# Designing a minibinder for GlcG

An arginine stands out beside a largely hydrophobic patch on the target, the Glc operon protein GlcG from Actinomycetes. All structures and binding outcomes here are computer predictions, not measurements.

Target sequence: MHGLGLDGARLIIDAALDAARAAGIRVSCCVVDAAGDEIAGIRMDGAPWFTCGVARSKARTAARMGVDSAVVAGIKADHPELVTLIDGQLPFDVTTLPGGVVIRDGQAVAGAVGVSGAHPDQDVAVARAGVDAWLGR

Starting binder: PTTFEEVEIIARNQLARLEAFRGEPEVAAARREFERIVAKAKREGGTKETTHEALLVVVELMRLDREYN

The predicted pose of the binder on its target:
Amino acid sequence: MHGLGLDGARLIIDAALDAARAAGIRVSCCVVDAAGDEIAGIRMDGAPWFTCGVARSKARTAARMGVDSAVVAGIKADHPELVTLIDGQLPFDVTTLPGGVVIRDGQAVAGAVGVSGAHPDQDVAVARAGVDAWLGR
Amino acid sequence: PTTFEEVEIIARNQLARLEAFRGEPEVAAARREFERIVAKAKREGGTKETTHEALLVVVELMRLDREYN
């Protein structure tokens, strides 16, 4: 098995939590594999309950599209009907919200991290911190 | 990166997900159409038209992924 597994997801989550604590924010974080299937997820104490589902949606979008979730917003602005058709092919709702970040192992998508609960830039930064920790392992 | 380049990344991800099925006629046809569009974009640029064409291929590749995976 060459992909992202539970040990990698735990490493990602720990690094994301460290970044969130350092920034003084409360978020949910979800790690999915390349298929978009959840490996692990957490909600920090005080993060609103709905942040779990939003984080998962961001992670799933990034993994299945192969680009960060924020990228989809620009595509949708110019090609809304095509993004609707793409969304219709997937077993989850595509989100354009920032905070879903692709995890790559070389050229291959290994999975993705989704973070929700703070300002979009902070959600992305926390997700990126998790991905960077895994890449640096 | 341009919008076309972002869509190209998406399309190549979908093709990678279908690698085990590269010999299937529908997958091979979608790959050929995608490479035609890439060649067109190299000549004419990543225009709204070529981006639209690439997104149609993404829709087809995701449909095939749903069928095979």

That arginine is R64. The 69-residue binder meets it and the neighboring patch with helices 1 and 3. Each candidate carries mutations in the binder and is compared with the reference, the best design so far.

## 1. I10→W, H52→F

What happens with aromatic replacements in both helices? Predicted affinity is lower. Binder I10 rests on target M65 and V67, and H52 on target L82. The candidate binds in another orientation, with tryptophan on target H79, E81 and L82 and phenylalanine on target I86, Q89 and L90. The rings may not fit the original arrangement. The start remains the reference.

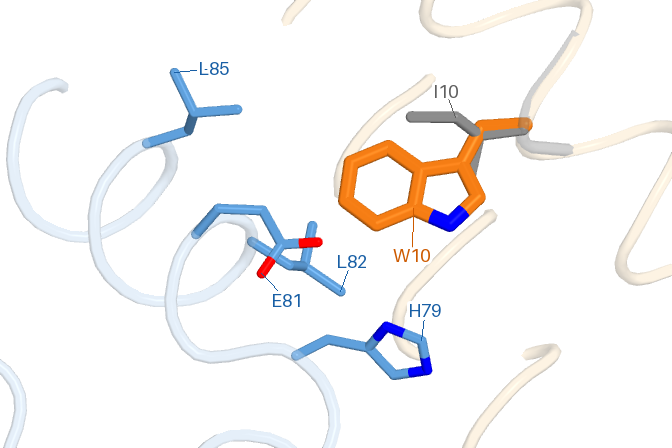
I10→W near target H79, E81 and L82, with the old binder overlaid on the new pose (old side chain gray, new orange, target blue). These views use one predicted model apiece and draw its polar contacts as dashes; the text counts only contacts that most of the models share.

## 2. R17→Q, H52→R, D65→Q, R66→E

How does redistributing charge fare? It is disfavored by the calculation. Binder position 17 keeps its hydrogen bond to the target's A34 backbone but leaves target R64, while position 52 stays on target L82. The salt bridge to R64 passes from binder D65 to E66, perhaps an imperfect substitute. The reference stands.

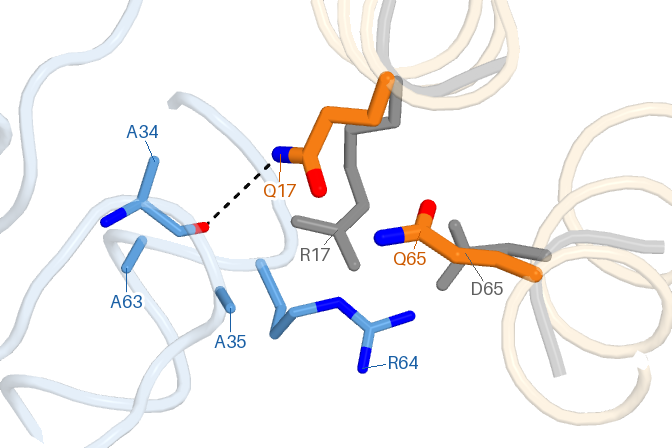
R17→Q and D65→Q beside target A34 and R64.

## 3. T3→S, I9→N, K48→L, M62→V

What follows from these mutations? The modelled interface deteriorates sharply, and no reliable placement emerges. In the reference, binder M62 reaches target M65, I86, Q89 and L90, and binder I9 covers target V67. A shorter valine and a polar asparagine may give up that packing. None is kept.

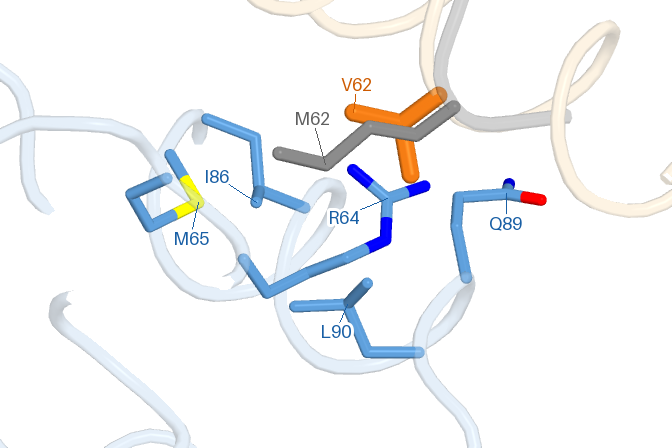
M62→V among target M65, I86, Q89 and L90.

## 4. I10→Y, K48→R, M62→S, R66→L

How does this combination compare? Predicted affinity is far lower, and the binder's position becomes uncertain. Tyrosine may crowd target M65 and V67, while small, polar serine probably cannot replace methionine against target I86 and L90. The reference is unchanged.

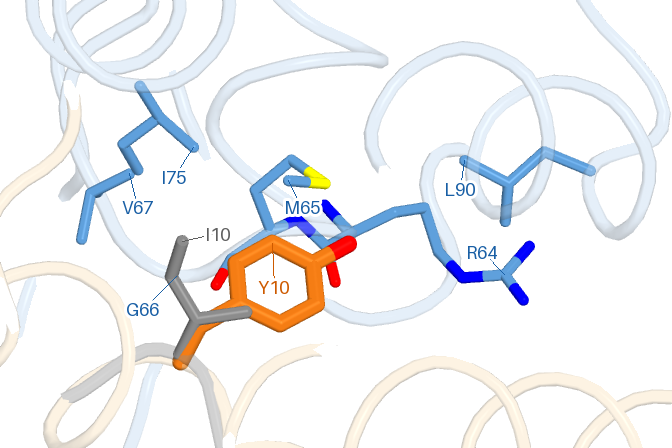
I10→Y overlaid on the earlier pose, near target M65 and V67.

## 5. I10→K, N13→Q, R63→K, R66→Y

Does this set help or hurt? It is predicted to diminish binding greatly, leaving no dependable pose. Lysine would bring charge to the nonpolar target M65 and V67, and lengthening binder N13 could disturb its hydrogen bond to the target's R64 backbone. The candidate is dropped.

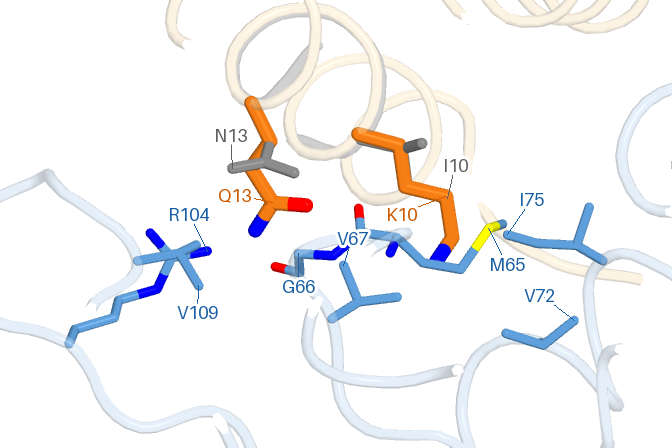
I10→K and N13→Q overlaid on the earlier pose, near target M65, G66 and V67.

## 6. L55→I, R63→H

What do these helix 3 mutations do? The calculation strongly disfavors them and cannot place the binder with confidence. Binder L55 nestles among target I75, H79 and L82, whereas binder R63 only grazes target Q89. Isoleucine branches nearer the backbone and may fit poorly, though its effect is not isolated. Neither is kept.

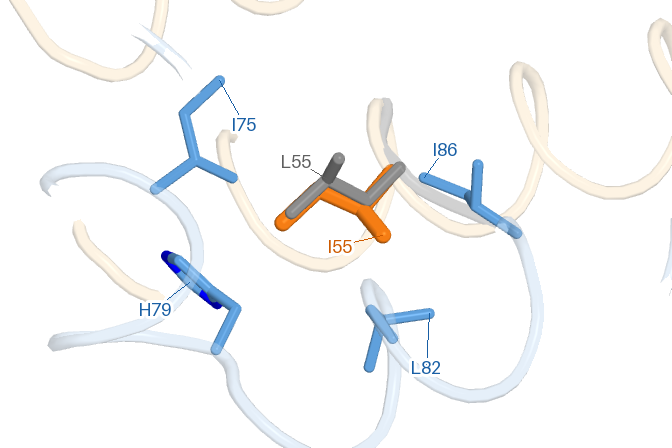
L55→I overlaid on the earlier pose, among target I75, H79 and L82.

## 7. T3→I, E6→N

What comes of changing the start of helix 1? The modelled interface improves. Binder T3 only brushes target I75 and D78, but isoleucine settles against target G74 and I75. Binder position 6 loses its charge and stays on target V71. Added hydrophobic packing is a plausible cause, although either mutation could contribute. Both enter the new reference.

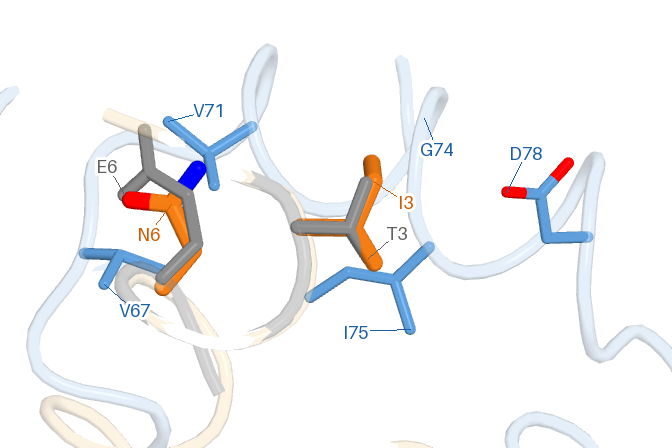
E6→N and T3→I beside target V71, G74 and I75.

## 8. I3→P, I9→V, H52→F, R66→K

Which way does predicted affinity move? It is far lower, and the binder sits differently. Binder positions 3 and 9 lose their steady packing, and position 66 loses the hydrogen bonds it now makes to target Q89 and the G88 backbone. Phenylalanine lands on target I86, Q89 and L90, as in candidate 1, so it may encourage a competing pose. Candidate 7 remains the reference.

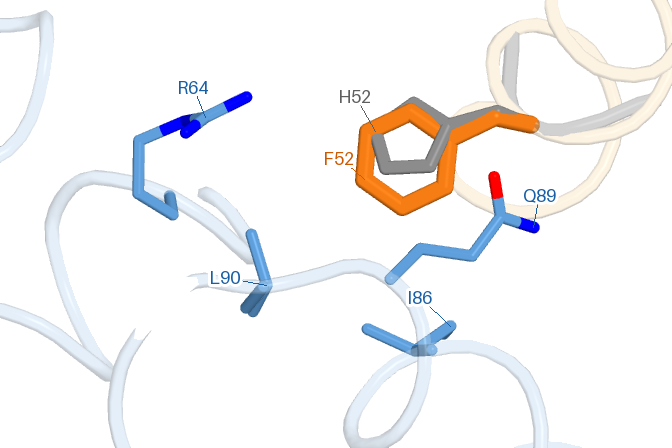
H52→F near target I86, Q89 and L90, with the old binder overlaid on the new pose.

## 9. N6→K, V7→W, L55→Y, R63→M

How does the interface respond to this group? The modelled interface deteriorates badly, with no trustworthy arrangement. Binder V7 and L55 converge on target I75 from different helices, and large rings at both may overfill that space. The reference holds.

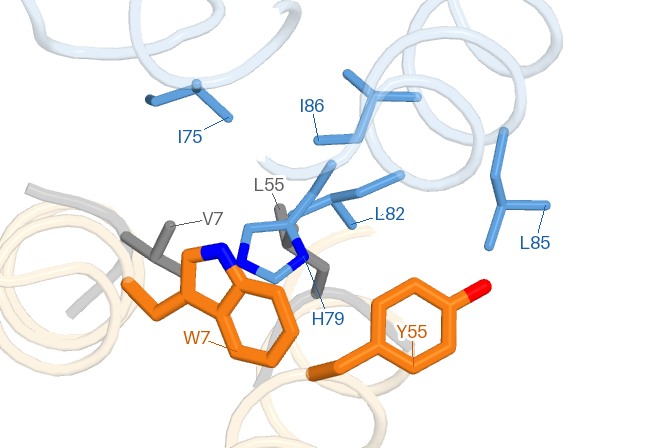
L55→Y and V7→W around target I75, H79 and L82.

## 10. I9→G, L55→Y, V58→L, D65→N

What about the same tyrosine in different company? The candidate is strongly disfavored by the calculation, and its pose is unresolved. Besides possible crowding at binder position 55, glycine removes the side chain covering target V67, and neutral asparagine cannot form a salt bridge with target R64. Nothing carries forward.

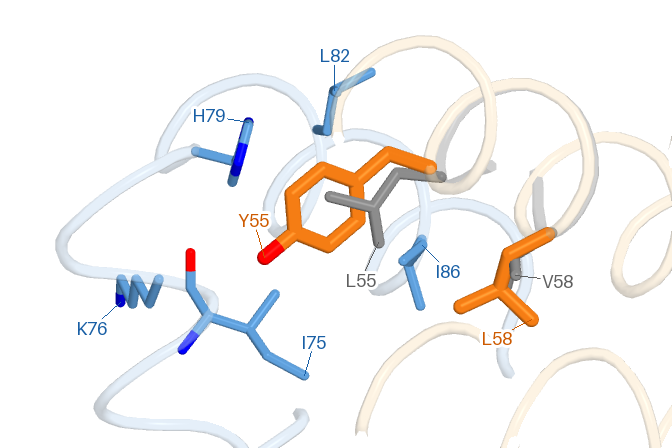
L55→Y and V58→L overlaid on the earlier pose, near target I75, L82 and I86.

## 11. I3→Q, I9→Q, I10→L, N13→Q

What is the effect of reworking helix 1? Predicted affinity is much lower. Binder Q3 still touches target I75 and hydrogen-bonds to target D78, H79 and the G74 backbone, while binder Q9 bonds to target R104 and the G66 backbone. However, binder positions 9 and 10 both leave target V67, and position 13 trades its bond to the target's R64 backbone for contact with target V109. The new polar contacts apparently do not repay those losses, and the reference stays.

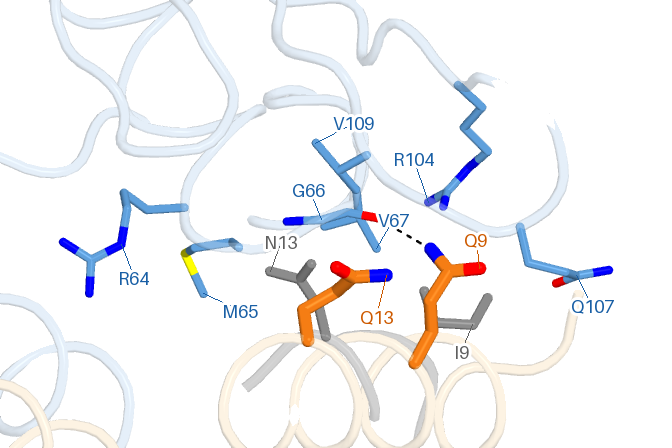
N13→Q and I9→Q near target G66, V67, R104 and V109.

## 12. N13→K, Q14→L, V59→A, R63→K

How do these replacements fare? They are predicted to diminish binding severely, and no clear pose results. The binder amides N13 and Q14 both hydrogen-bond to the target's R64 backbone, which a leucine side chain cannot do. Alanine may also fall short of target L85. The set is discarded.

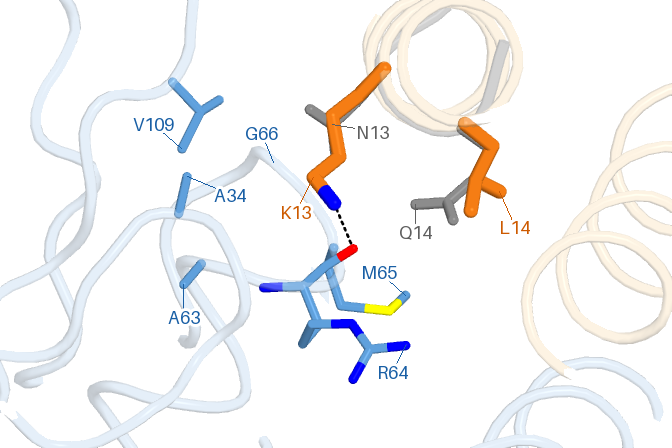
N13→K and Q14→L beside target A63, R64 and G66.

## 13. I10→M, R63→I

What does this nonpolar pair do? The calculation heavily disfavors it and finds no convincing placement. Flexible methionine may fit target M65 and V67 less snugly than isoleucine. Binder R63 hardly reaches target Q89, but could matter in ways the contacts do not show. The reference is retained.

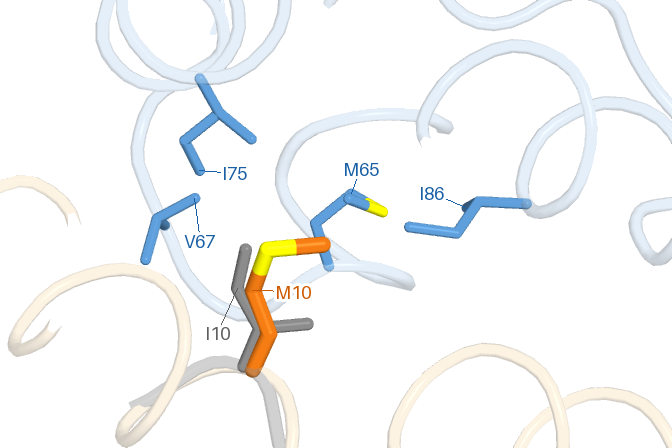
I10→M overlaid on the earlier pose, against target M65 and V67.

## 14. V7→M, K48→H, T51→I, R63→V

Where does this combination lead? Predicted affinity is far lower, with the binding geometry uncertain. Binder K48 and T51 both lean on target H79, and binder V7 on target I75. The new shapes may disturb that fit, although no single cause can be assigned. Candidate 7 is still the reference.

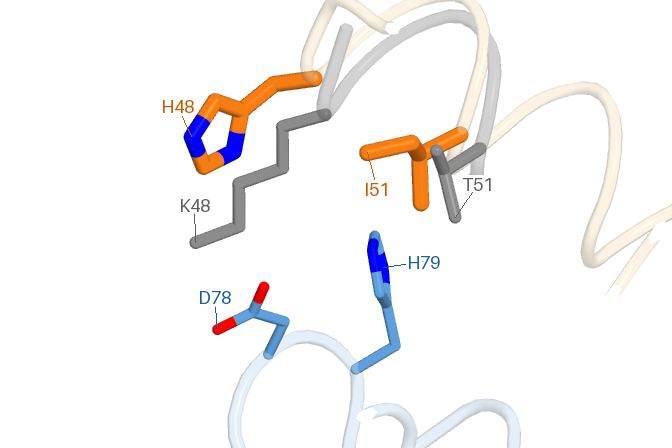
K48→H and T51→I overlaid on the earlier pose, beside target D78 and H79.

## 15. F4→Y, N13→H, A16→S, H52→R

What results from these mutations together? They are predicted to boost binding. Binder N13 bonds to the target's R64 backbone and touches G66, whereas histidine bonds to the target's A63 backbone and lies against M65, G66 and V109. Binder R52 stays on target L82, V59 gains contact with target Q89, and binder Y4 and S16 make no lasting contact. Histidine's combination of a polar group and a flat ring may explain the gain, but it is not tested alone. This becomes the reference.

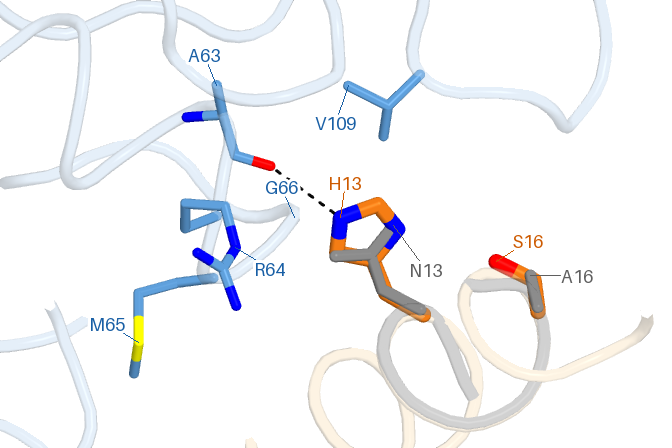
N13→H and A16→S with target A63, M65, G66 and V109.

## 16. I10→A, H13→Q, Q14→M, K48→E

How does the new reference take these changes? The modelled interface deteriorates greatly, and the binder shifts. Its positions 10 and 14 move to target H79, position 13 loses steady contact, and position 48 leaves H79 for a salt bridge with target R64. Weaker helix 1 anchoring and the reversed charge may together drive the move. The reference stands.

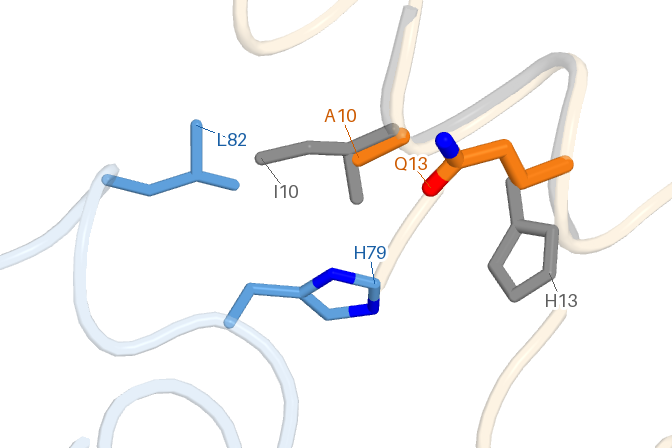
H13→Q and I10→A with target H79 and L82, the old binder overlaid on the new pose.

## 17. N6→D, H13→M, K48→Q, R66→V

What does the calculation make of this set? It strongly disfavors it. Binder positions 6 and 48 keep their partners. Methionine still touches target G66 and V109 but loses M65 and the A63 backbone bond, while valine gives up the hydrogen bond to target Q89. Losing these polar anchors may account for the drop, and none of the mutations is kept.

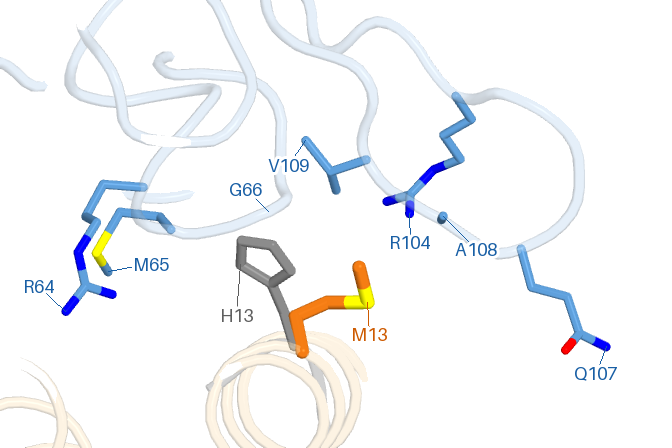
H13→M near target M65, G66 and V109.

## The resulting design

Candidate 15 is the best overall, with far higher predicted affinity than the start and a confidently modelled interface. It carries T3→I, F4→Y, E6→N, N13→H, A16→S and H52→R.

Final sequence: PTIYENVEIIARHQLSRLEAFRGEPEVAAARREFERIVAKAKREGGTKETTREALLVVVELMRLDREYN

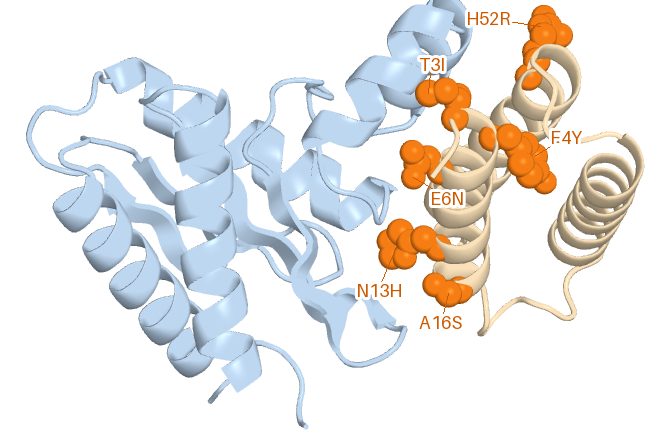
The final complex, with the target pale blue, the binder pale orange and side chains that differ from the start as orange spheres.

## What GlcG wants from a binder

The predictions favor a closely fitted aliphatic face, though every preference is inferred from grouped mutations. On binder helix 1, I3 and V7 cover target I75, while I9 and I10 cover target V67. On helix 3, binder L55, L56, V58, V59 and M62 pack along the target surface that includes L82, L85, I86 and L90.

Around that face, the predictions favor well-placed polar groups. Binder H13 and Q14 bond to the target backbone at A63 and R64, D65 pairs with target R64, and R66 bonds to target Q89. Binder K48 and T51 rest on target H79.

The predictions disfavor combinations that put large rings at binder positions 7, 10 or 55, place phenylalanine at 52, shorten M62 or neutralize D65. Every candidate replacing binder I9, I10, K48, L55, R63 or R66 also has lower predicted affinity, even though R63 scarcely meets the target. Extra hydrogen bonds appear to be a poor trade when they cost the hydrophobic fit.